# Antibody Fv variants against a Streptomyces MerR family transcriptional regulator

Target, a MerR family transcriptional regulator from Streptomyces: MVDLTADLQTALWNVTEAAEAAGVAPNVVHNWRYRGRLSIAGRDRKGRPLFLAIDVIRAEKATRERARRTYTAQAA

Starting Fv, with heavy and light chains each numbered sequentially: VH: EVQLVQSGAEVKKPGASVKVSCKASGYNFEEYFVHWVRQAPGQGLEWIGGILLLIDLTVYRRKFQGRVTMTADTSTSTVYMELSSLRSEDTAVYYCARFQNGNALGVWGQGTLVTVSS VL: DVQVTQSPSSLSASVGDRVTITCRSSQSLLDKHGRNLLSWYLHKPGKAPQLLIYEASKRASGVPDRFSGSGSGTDFTLTISSLQPEDFATYYCMQGVKVPRTFGQGTKVEIK

Computed backbone of the complex, before any changes:
Amino acid sequence: MVDLTADLQTALWNVTEAAEAAGVAPNVVHNWRYRGRLSIAGRDRKGRPLFLAIDVIRAEKATRERARRTYTAQAA
Amino acid sequence: EVQLVQSGAEVKKPGASVKVSCKASGYNFEEYFVHWVRQAPGQGLEWIGGILLLIDLTVYRRKFQGRVTMTADTSTSTVYMELSSLRSEDTAVYYCARFQNGNALGVWGQGTLVTVSS
Amino acid sequence: DVQVTQSPSSLSASVGDRVTITCRSSQSLLDKHGRNLLSWYLHKPGKAPQLLIYEASKRASGVPDRFSGSGSGTDFTLTISSLQPEDFATYYCMQGVKVPRTFGQGTKVEIK
């Protein structure tokens, strides 16, 4: 279970933890990587990517704000 | 310079409420969880809870659930902790603090003495 | 809640003494990245607590090298190699692995 009260500036999350914390599917986290919204901050022992917690939360917030603006424009 | 500056001492009667402020400067205020810790006279340090503005998260230790409310004002970079239904055992110095160096409290406010007396 | 217990509760010492304080946790404080999330604080009356040691063994910025931390898992030690007049204070450990964050009960270091 992901600890949102941790020091987000130093906490490292794998893809599963990032998805859980952001409330998204893992493929959304992969899409953030491809689009440059989220950078790999490290790798675990098996070479799998790790992300800074703060970067994951920032990516989620930015995605939510973009979606809101798109929905509002269509409704108008 | 990273700083947390708290409001001044308060004297309250049992049953009243108190609201302590903690003004942050020198860092991106909304991206760090702000913790509250207290120390009653002759006692150790006790974690109360905290707030993270970036995601509108508040967390309270179970003992304080229902009596504590933490809020923030982004425009003034200030966190507030309000404790209601005060009792004499709530007499303490209240600190705000922030993690630095991982999950360690590296930045502390100067403390606010709250005295509850009849 | 994670219980954190310090030993001793108090001690008397002279300037120049080597002082050792222990902290024992009811659960392992290792996170999945191998970091021990245990920190040590110095607290004097009328002042805010001061972070001394983070992640069990790393000194915070500006902390003199006479302060050192060691241990892993559940058992941790703060050592002051040569006690100075400004080191008479109460020392606390805190676990950072679980919510709620919990402190040891404190160790008061007094002048002999």
């Amino acid at each position: 279970m992901v600890d949102l009260t941790a020091d987000l500036q130093t906490a490292l999350w794998n893809v599963t933890e990032a998805a859980e914390a952001a409330g998204v599917a893992p493929n959304v986290v992969h899409n953030w990587r491809y689009r440059g919204r989220l950078s790999i901050a490290g790798r675990d022992r098996k070479g799998r990517p790790l992300f800074l917690a703060i970067d994951v939360i920032r990516a989620e917030k930015a995605t939510r704000e973009r979606a809101r603006r798109t929905y509002t424009a269509q409704a108008a | 310079e990273v700083q947390l500056v708290q409001s001044g001492a308060e004297v309250k009667k049992p049953g009243a409420s108190v609201k302590v402020s903690c003004k942050a400067s020198g860092y991106n205020f909304e991206e760090y969880f702000v913790h509250w810790v207290r120390q009653a006279p002759g006692q150790g340090l006790e974690w109360i809870g905290g707030i993270l503005l970036l995601i509108d998260l508040t967390v309270y230790r179970r003992k304080f659930q229902g009596r504590v409310t933490m809020t923030a004002d982004t425009s003034t970079s200030t966190v507030y902790m309000e404790l209601s239904s005060l009792r004499s055992e709530d007499t303490a110095v209240y600190y705000c603090a922030r993690f630095q160096n991982g999950n360690a409290l590296g930045v502390w406010g100067q403390g606010t003495l709250v005295t509850v007396s009849s | 809640d994670v219980q954190v217990t310090q030993s001793p509760s108090s001690l008397s010492a002279s300037v120049g003494d080597r002082v050792t304080i222990t902290c024992r946790s009811s659960q392992s404080l290792l996170d999945k990245h191998g970091r021990n999330l245990l920190s040590w604080y110095l607290h004097k009356p009328g002042k805010a607590p001061q972070l001394l040691i983070y992640e069990a063994s790393k000194r915070a910025s500006g902390v003199p090298d006479r302060f050192s931390g060691s241990g892993s898992g559940t058992d941790f030690t703060l050592t002051i190699s040569s006690l100075q007049p400004e080191d008479f204070a109460t020392y606390y450990c805190m676990q950072g692995v679980k919510v709620p964050r919990t402190f040891g009960q404190g160790t008061k270091v007094e002048i002999k």

Every structure and outcome here comes from prediction rather than measurement.

Round 1. After heavy Y32->D / heavy I55->L, the binder is predicted to lose affinity relative to the starting design, which remains the baseline. Heavy Y32 rests against target Q9, and heavy I55 against target L4. The variant cannot be placed reliably, so its contacts are unknown. Trading a ring for a short carboxylate is the more drastic change, but either mutation could be responsible.

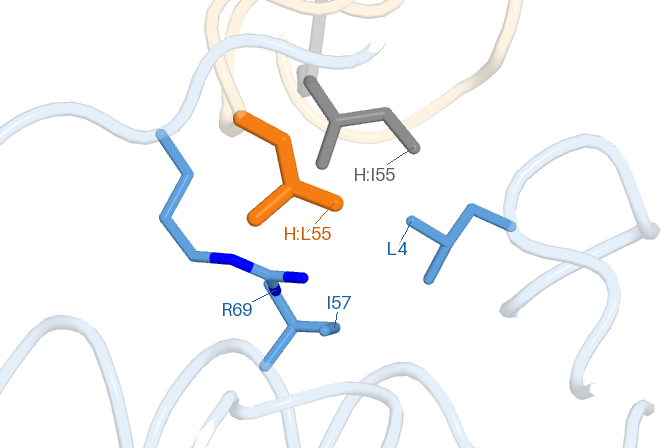
Heavy I55->L beside target L4, I57 and R69, with the old side chain in gray, the new one in orange and target residues in blue. Only one of the repeated predictions is pictured each time, with dashes for its possible hydrogen bonds; a bond that most other predictions lack is treated as absent in the text.

Round 2. For heavy Y32->E / light V99->I, predicted binding moves downward. The original residues meet target Q9 and T5, respectively, and their replacements have no dependable placement. Both variants with an acid at heavy 32 fare worse, suggesting that target Q9 prefers an aromatic neighbor, although each carries a second mutation.

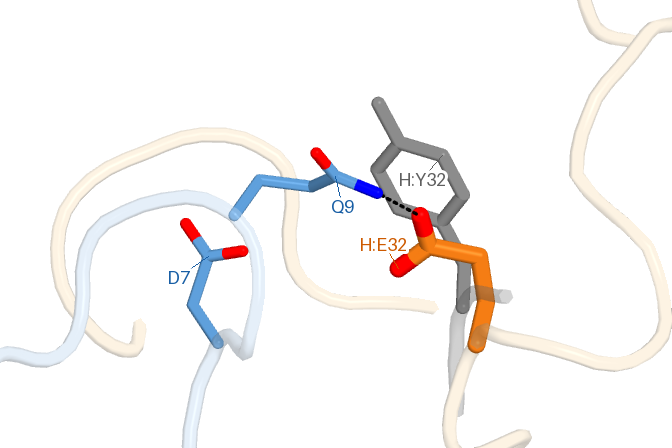
Heavy Y32->E with target D7 and Q9.

Round 3. Heavy F99->E / light K32->H is flagged for a large predicted affinity loss. Heavy F99 lies against target A6 and D7, while light K32 forms a salt bridge with target E17. No trustworthy complex emerges. Glutamate may repel target D7, and histidine, mostly neutral at physiological pH, would be a poor substitute in the salt bridge.

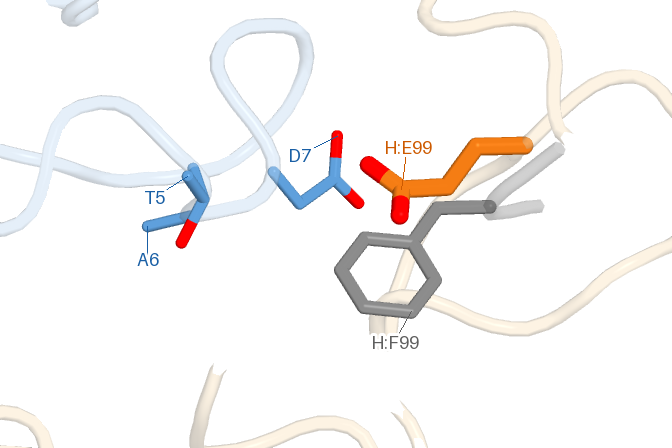
Heavy F99->E with target T5, A6 and D7.

Round 4. After heavy F33->V / light R101->E, the binder is expected to show lower affinity than the baseline. Heavy F33 contacts target T5, and light R101 hydrogen-bonds to that threonine's backbone and side chain while pairing with target D3. The new geometry is uncertain, but valine offers less surface, and glutamate both removes arginine's donors and brings negative charge toward an acid.

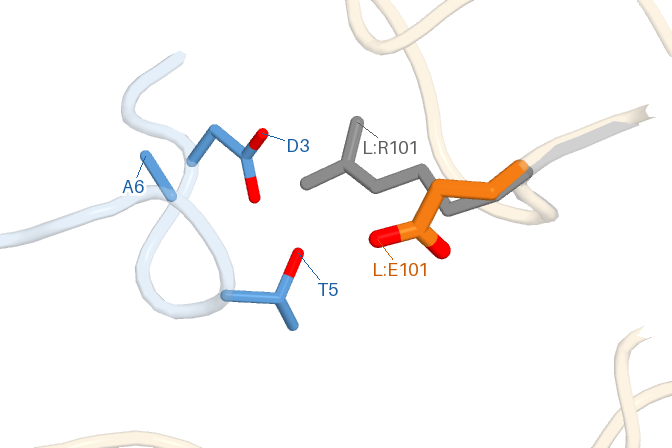
Light R101->E, overlaid on the baseline pose, with target D3, T5 and A6.

Round 5. With heavy F33->Y, predicted binding moves upward, and this variant becomes the baseline. The ring keeps its contact with target T5 and adds target A6, while the residue gains a hydrogen bond to the backbone of target L4. Elsewhere, the heavy E31 backbone bonds to target Q9, light R35 bonds to the target T10 backbone, and light R101 loses its salt bridge with target D3. The only chemical addition is a hydroxyl, which plausibly anchors the target loop without sacrificing aromatic packing.

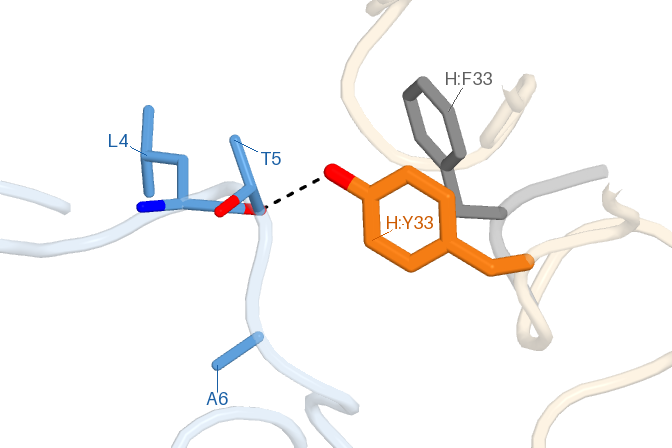
Heavy F33->Y with target L4, T5 and A6.

Round 6. The flag on heavy Y32->K / light R101->I is a large loss in computed affinity. In the baseline, these positions supply packing against target Q9 and hydrogen bonds to target T5. The variant's binding mode is unresolved. An isoleucine side chain cannot make those bonds, and flexible lysine lacks tyrosine's flat face, so both may contribute.

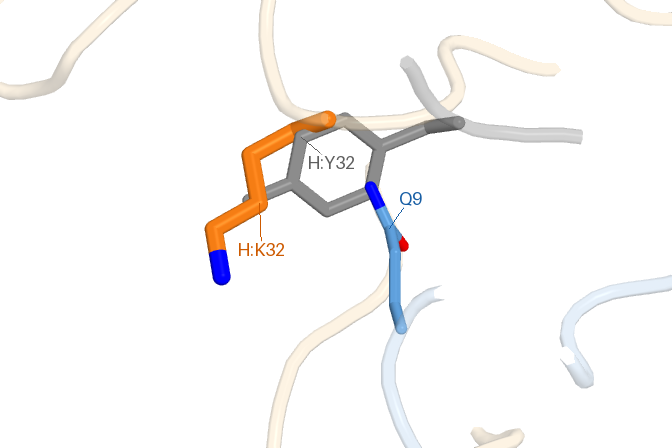
Heavy Y32->K with target Q9.

Round 7. After heavy F99->R, modelled affinity falls far below the baseline. Phenylalanine's contacts with target A6 and D7 give way to a complex too uncertain to interpret. A positive charge near an aspartate can look attractive, but this single mutation suggests that the ring's shape and nonpolar surface matter more than charge pairing.

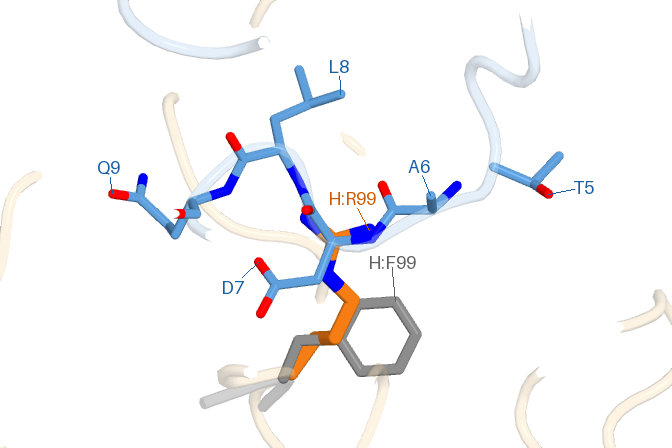
Heavy F99->R, overlaid on the baseline pose, with target T5 through Q9.

Round 8. For heavy L57->W / light V99->H, the predicted direction is steeply downward. Heavy L57 and light V99 provide aliphatic contacts to target L4 and T5, respectively. Their larger, rigid replacements may crowd this end of the loop, though there is no reliable structure to confirm it.

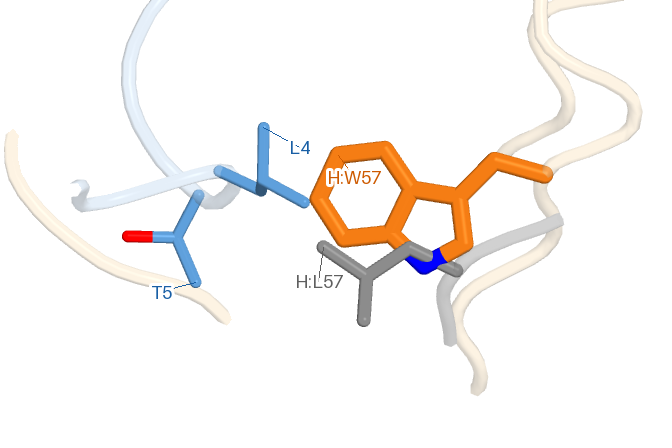
Heavy L57->W with target L4 and T5.

Round 9. Heavy F99->N draws a flag for a large predicted loss of affinity. Where phenylalanine covers target A6 and D7, asparagine only grazes the aspartate, and the binder shifts. Heavy N101 gains contact with target T10, but heavy N103 leaves target A6, light H33 leaves target L50, and light R35 loses its bond to the target T10 backbone. The ring therefore seems to help position both chains.

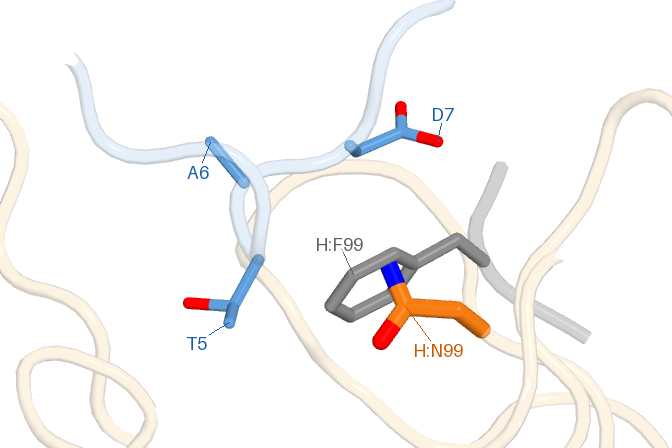
Heavy F99->N with target T5, A6 and D7.

Round 10. After heavy L54->D / heavy G102->T, the binder is expected to bind far more weakly than the baseline. Heavy L54 sits against target I57 and K61 on a helix, and the heavy G102 backbone bonds to target T10 in this baseline. The variant has no credible placement. Aspartate might pair with the lysine, but burying its charge beside isoleucine could cost more. This round alone cannot separate the two mutations.

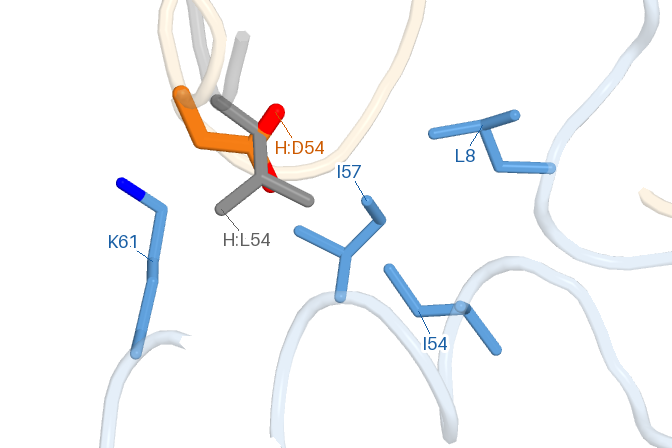
Heavy L54->D, overlaid on the baseline pose, with target L8, I54, I57 and K61.

Round 11. With heavy F99->S / heavy N103->L, computed binding heads sharply downward. Both original residues contact target A6, while heavy F99 also meets target D7 and heavy N103 hydrogen-bonds to its backbone. The new contacts cannot be established. Serine probably leaves the ring's space unfilled, and leucine lacks asparagine's hydrogen-bonding amide.

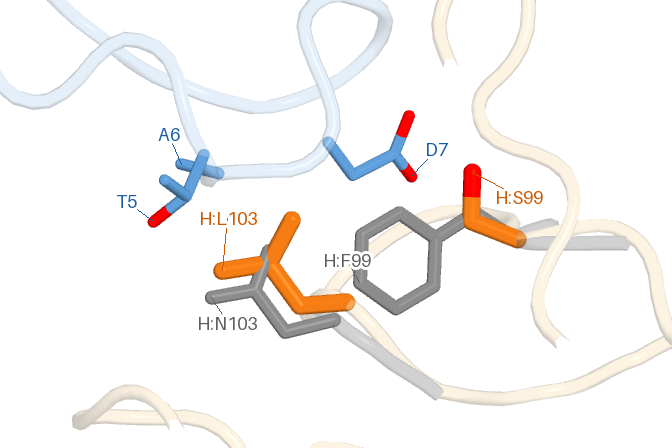
Heavy F99->S / heavy N103->L, overlaid on the baseline pose, with target T5, A6 and D7.

Round 12. Heavy Q100->Y / light H33->T is flagged as making little difference to predicted affinity, and the baseline stays. Heavy 100 remains peripheral, brushing target D7 before and target D7 and T10 afterward. Light H33 packs against target L12 and L50 and bonds to the backbone of the former, whereas threonine scarcely reaches either. Light R35 also loses its bond to target T10. The contacts do not explain why these losses are tolerated.

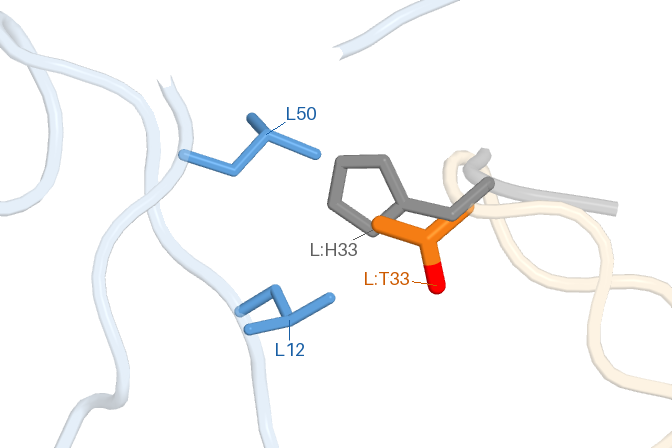
Light H33->T with target L12 and L50.

Round 13. After heavy Y33->N / heavy Q100->K, the binder shows a large predicted loss relative to the baseline. Heavy Y33 bonds to the target L4 backbone and covers target T5 and A6, whereas heavy Q100 hardly meets target D7. Removing the tyrosine is thus the likelier cause, but without a dependable structure or a single mutant, the added charge cannot be excluded.

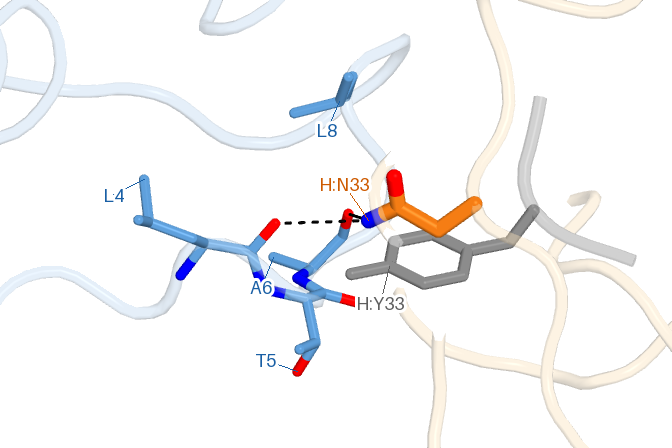
Heavy Y33->N with target L4, T5, A6 and L8.

Round 14. For heavy N101->Y / heavy G102->T, predicted binding moves upward, and both mutations join the baseline. Heavy 101 only skims target D7 and T10 with either side chain. At heavy 102, glycine's backbone hydrogen bond to target T10 gives way to threonine packing against that residue. The added surface may help, though neither mutation is tested alone. The same threonine appears in round 10, which points toward heavy L54->D as the liability there.

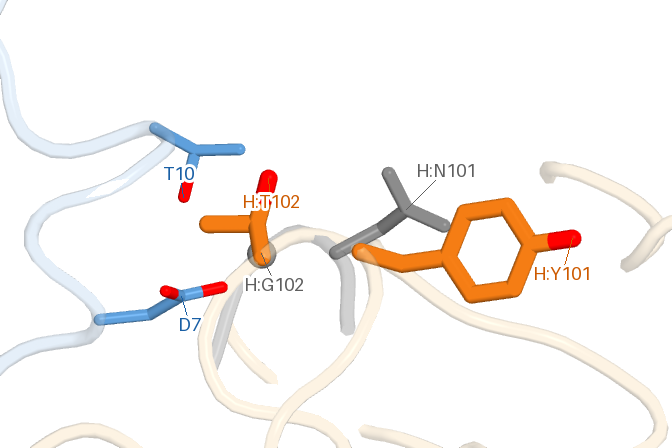
Heavy N101->Y / heavy G102->T with target D7 and T10.

Round 15. The flag on heavy Y33->H / light H33->F is a large drop in modelled affinity. At heavy 33, histidine retains tyrosine's contact with target T5 and its bond to the target L4 backbone, adding one to the target A6 backbone. Light F33 still meets target L12 and L50 but loses the backbone bond, and heavy T102 parts from target T10. These modest changes do not readily explain so large a drop, especially since round 12 tolerates losing the same light-chain bond.

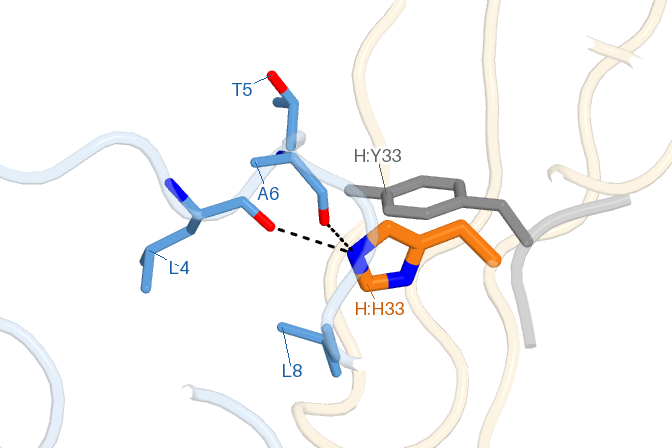
Heavy Y33->H with target L4, T5, A6 and L8.

Round 16. After heavy E31->L / heavy T102->Q, expected affinity is far lower than the baseline's. Heavy L31 keeps the backbone bond to target Q9, but loses contact with target I54 and replaces the salt bridge to target R58 with simple packing. Heavy Q102 keeps contact with target T10 and adds a hydrogen bond. Heavy I55 also reaches target Y71, and heavy L57 reaches target T72 and A73. The lost charge pair plausibly outweighs these additions, although its effect is not isolated.

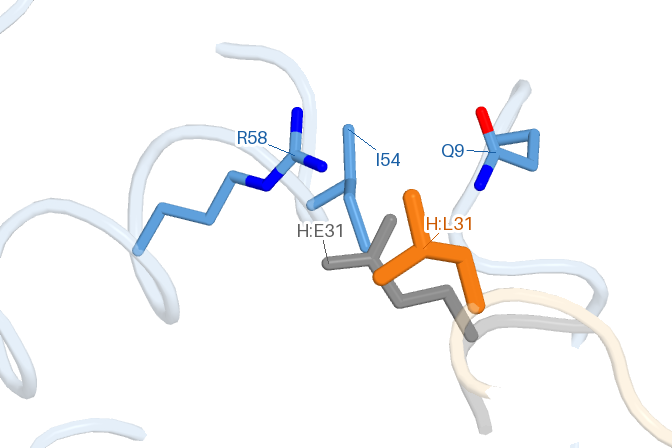
Heavy E31->L with target Q9, I54 and R58.

Round 17. With heavy L52->V / heavy L54->I, the direction of predicted binding is upward, and the pair is carried forward. Shortening heavy 52 reduces its packing against target L8 to a glancing touch, while heavy 54 meets target I57 before and after. Both replacements branch close to the backbone and might settle the heavy CDR2 loop, but the contacts themselves do not account for the gain.

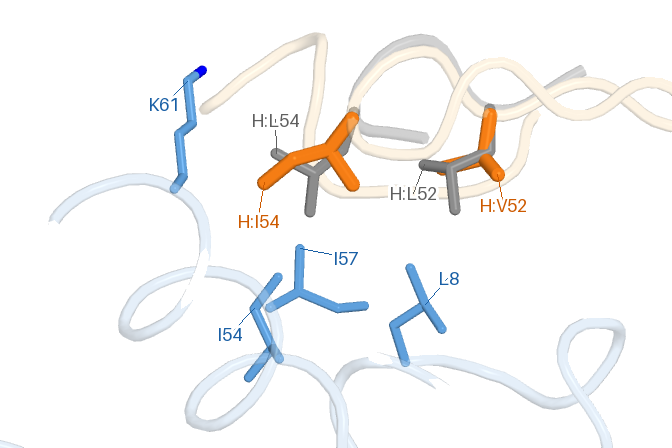
Heavy L52->V / heavy L54->I with target L8, I54, I57 and K61.

The best design overall is the round 17 variant, carrying heavy F33->Y / L52->V / L54->I / N101->Y / G102->T and an unchanged light chain. Its predicted binding is far better than the starting design's, and its interface is modelled with confidence.

Final sequence: VH: EVQLVQSGAEVKKPGASVKVSCKASGYNFEEYYVHWVRQAPGQGLEWIGGIVLIIDLTVYRRKFQGRVTMTADTSTSTVYMELSSLRSEDTAVYYCARFQYTNALGVWGQGTLVTVSS VL: DVQVTQSPSSLSASVGDRVTITCRSSQSLLDKHGRNLLSWYLHKPGKAPQLLIYEASKRASGVPDRFSGSGSGTDFTLTISSLQPEDFATYYCMQGVKVPRTFGQGTKVEIK

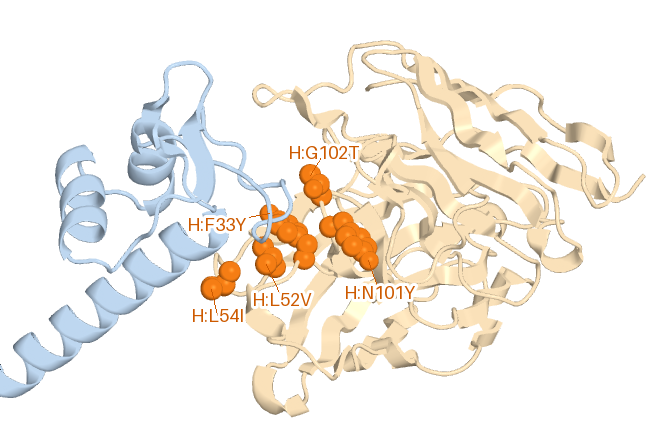
The whole final complex, with the target in pale blue, the binder in pale orange and side chains that differ from the start as orange spheres.

The predictions favor a binder that holds the target loop from L4 to L12 through ring packing and hydrogen bonds to its backbone. The clearest evidence, from single mutations, supports tyrosine at heavy 33 and phenylalanine at heavy 99. Contacts and paired mutations also support an aromatic heavy Y32 against target Q9, the amide of heavy N103 at the target D7 backbone, and the donors of light R101 at target T5.

Around that core, the predictions favor aliphatic residues at heavy 52, 54, 55 and 57, facing target L4, L8 and I57, and a compact valine at light 99. They also favor keeping the charge pairs of heavy E31 with target R58 and light K32 with target E17. Heavy Y101 and T102 are favored together, although in the final model the pair's notable contact is a backbone hydrogen bond from heavy Y101 to target T10.

The predictions argue most firmly against charged or small polar residues at heavy 99. With less certainty, because the mutations come in pairs, they disfavor charge at heavy 32, smaller residues at heavy 33, an acid at heavy 54, bulky rings at heavy 57 and light 99, and replacing heavy E31 or light R101.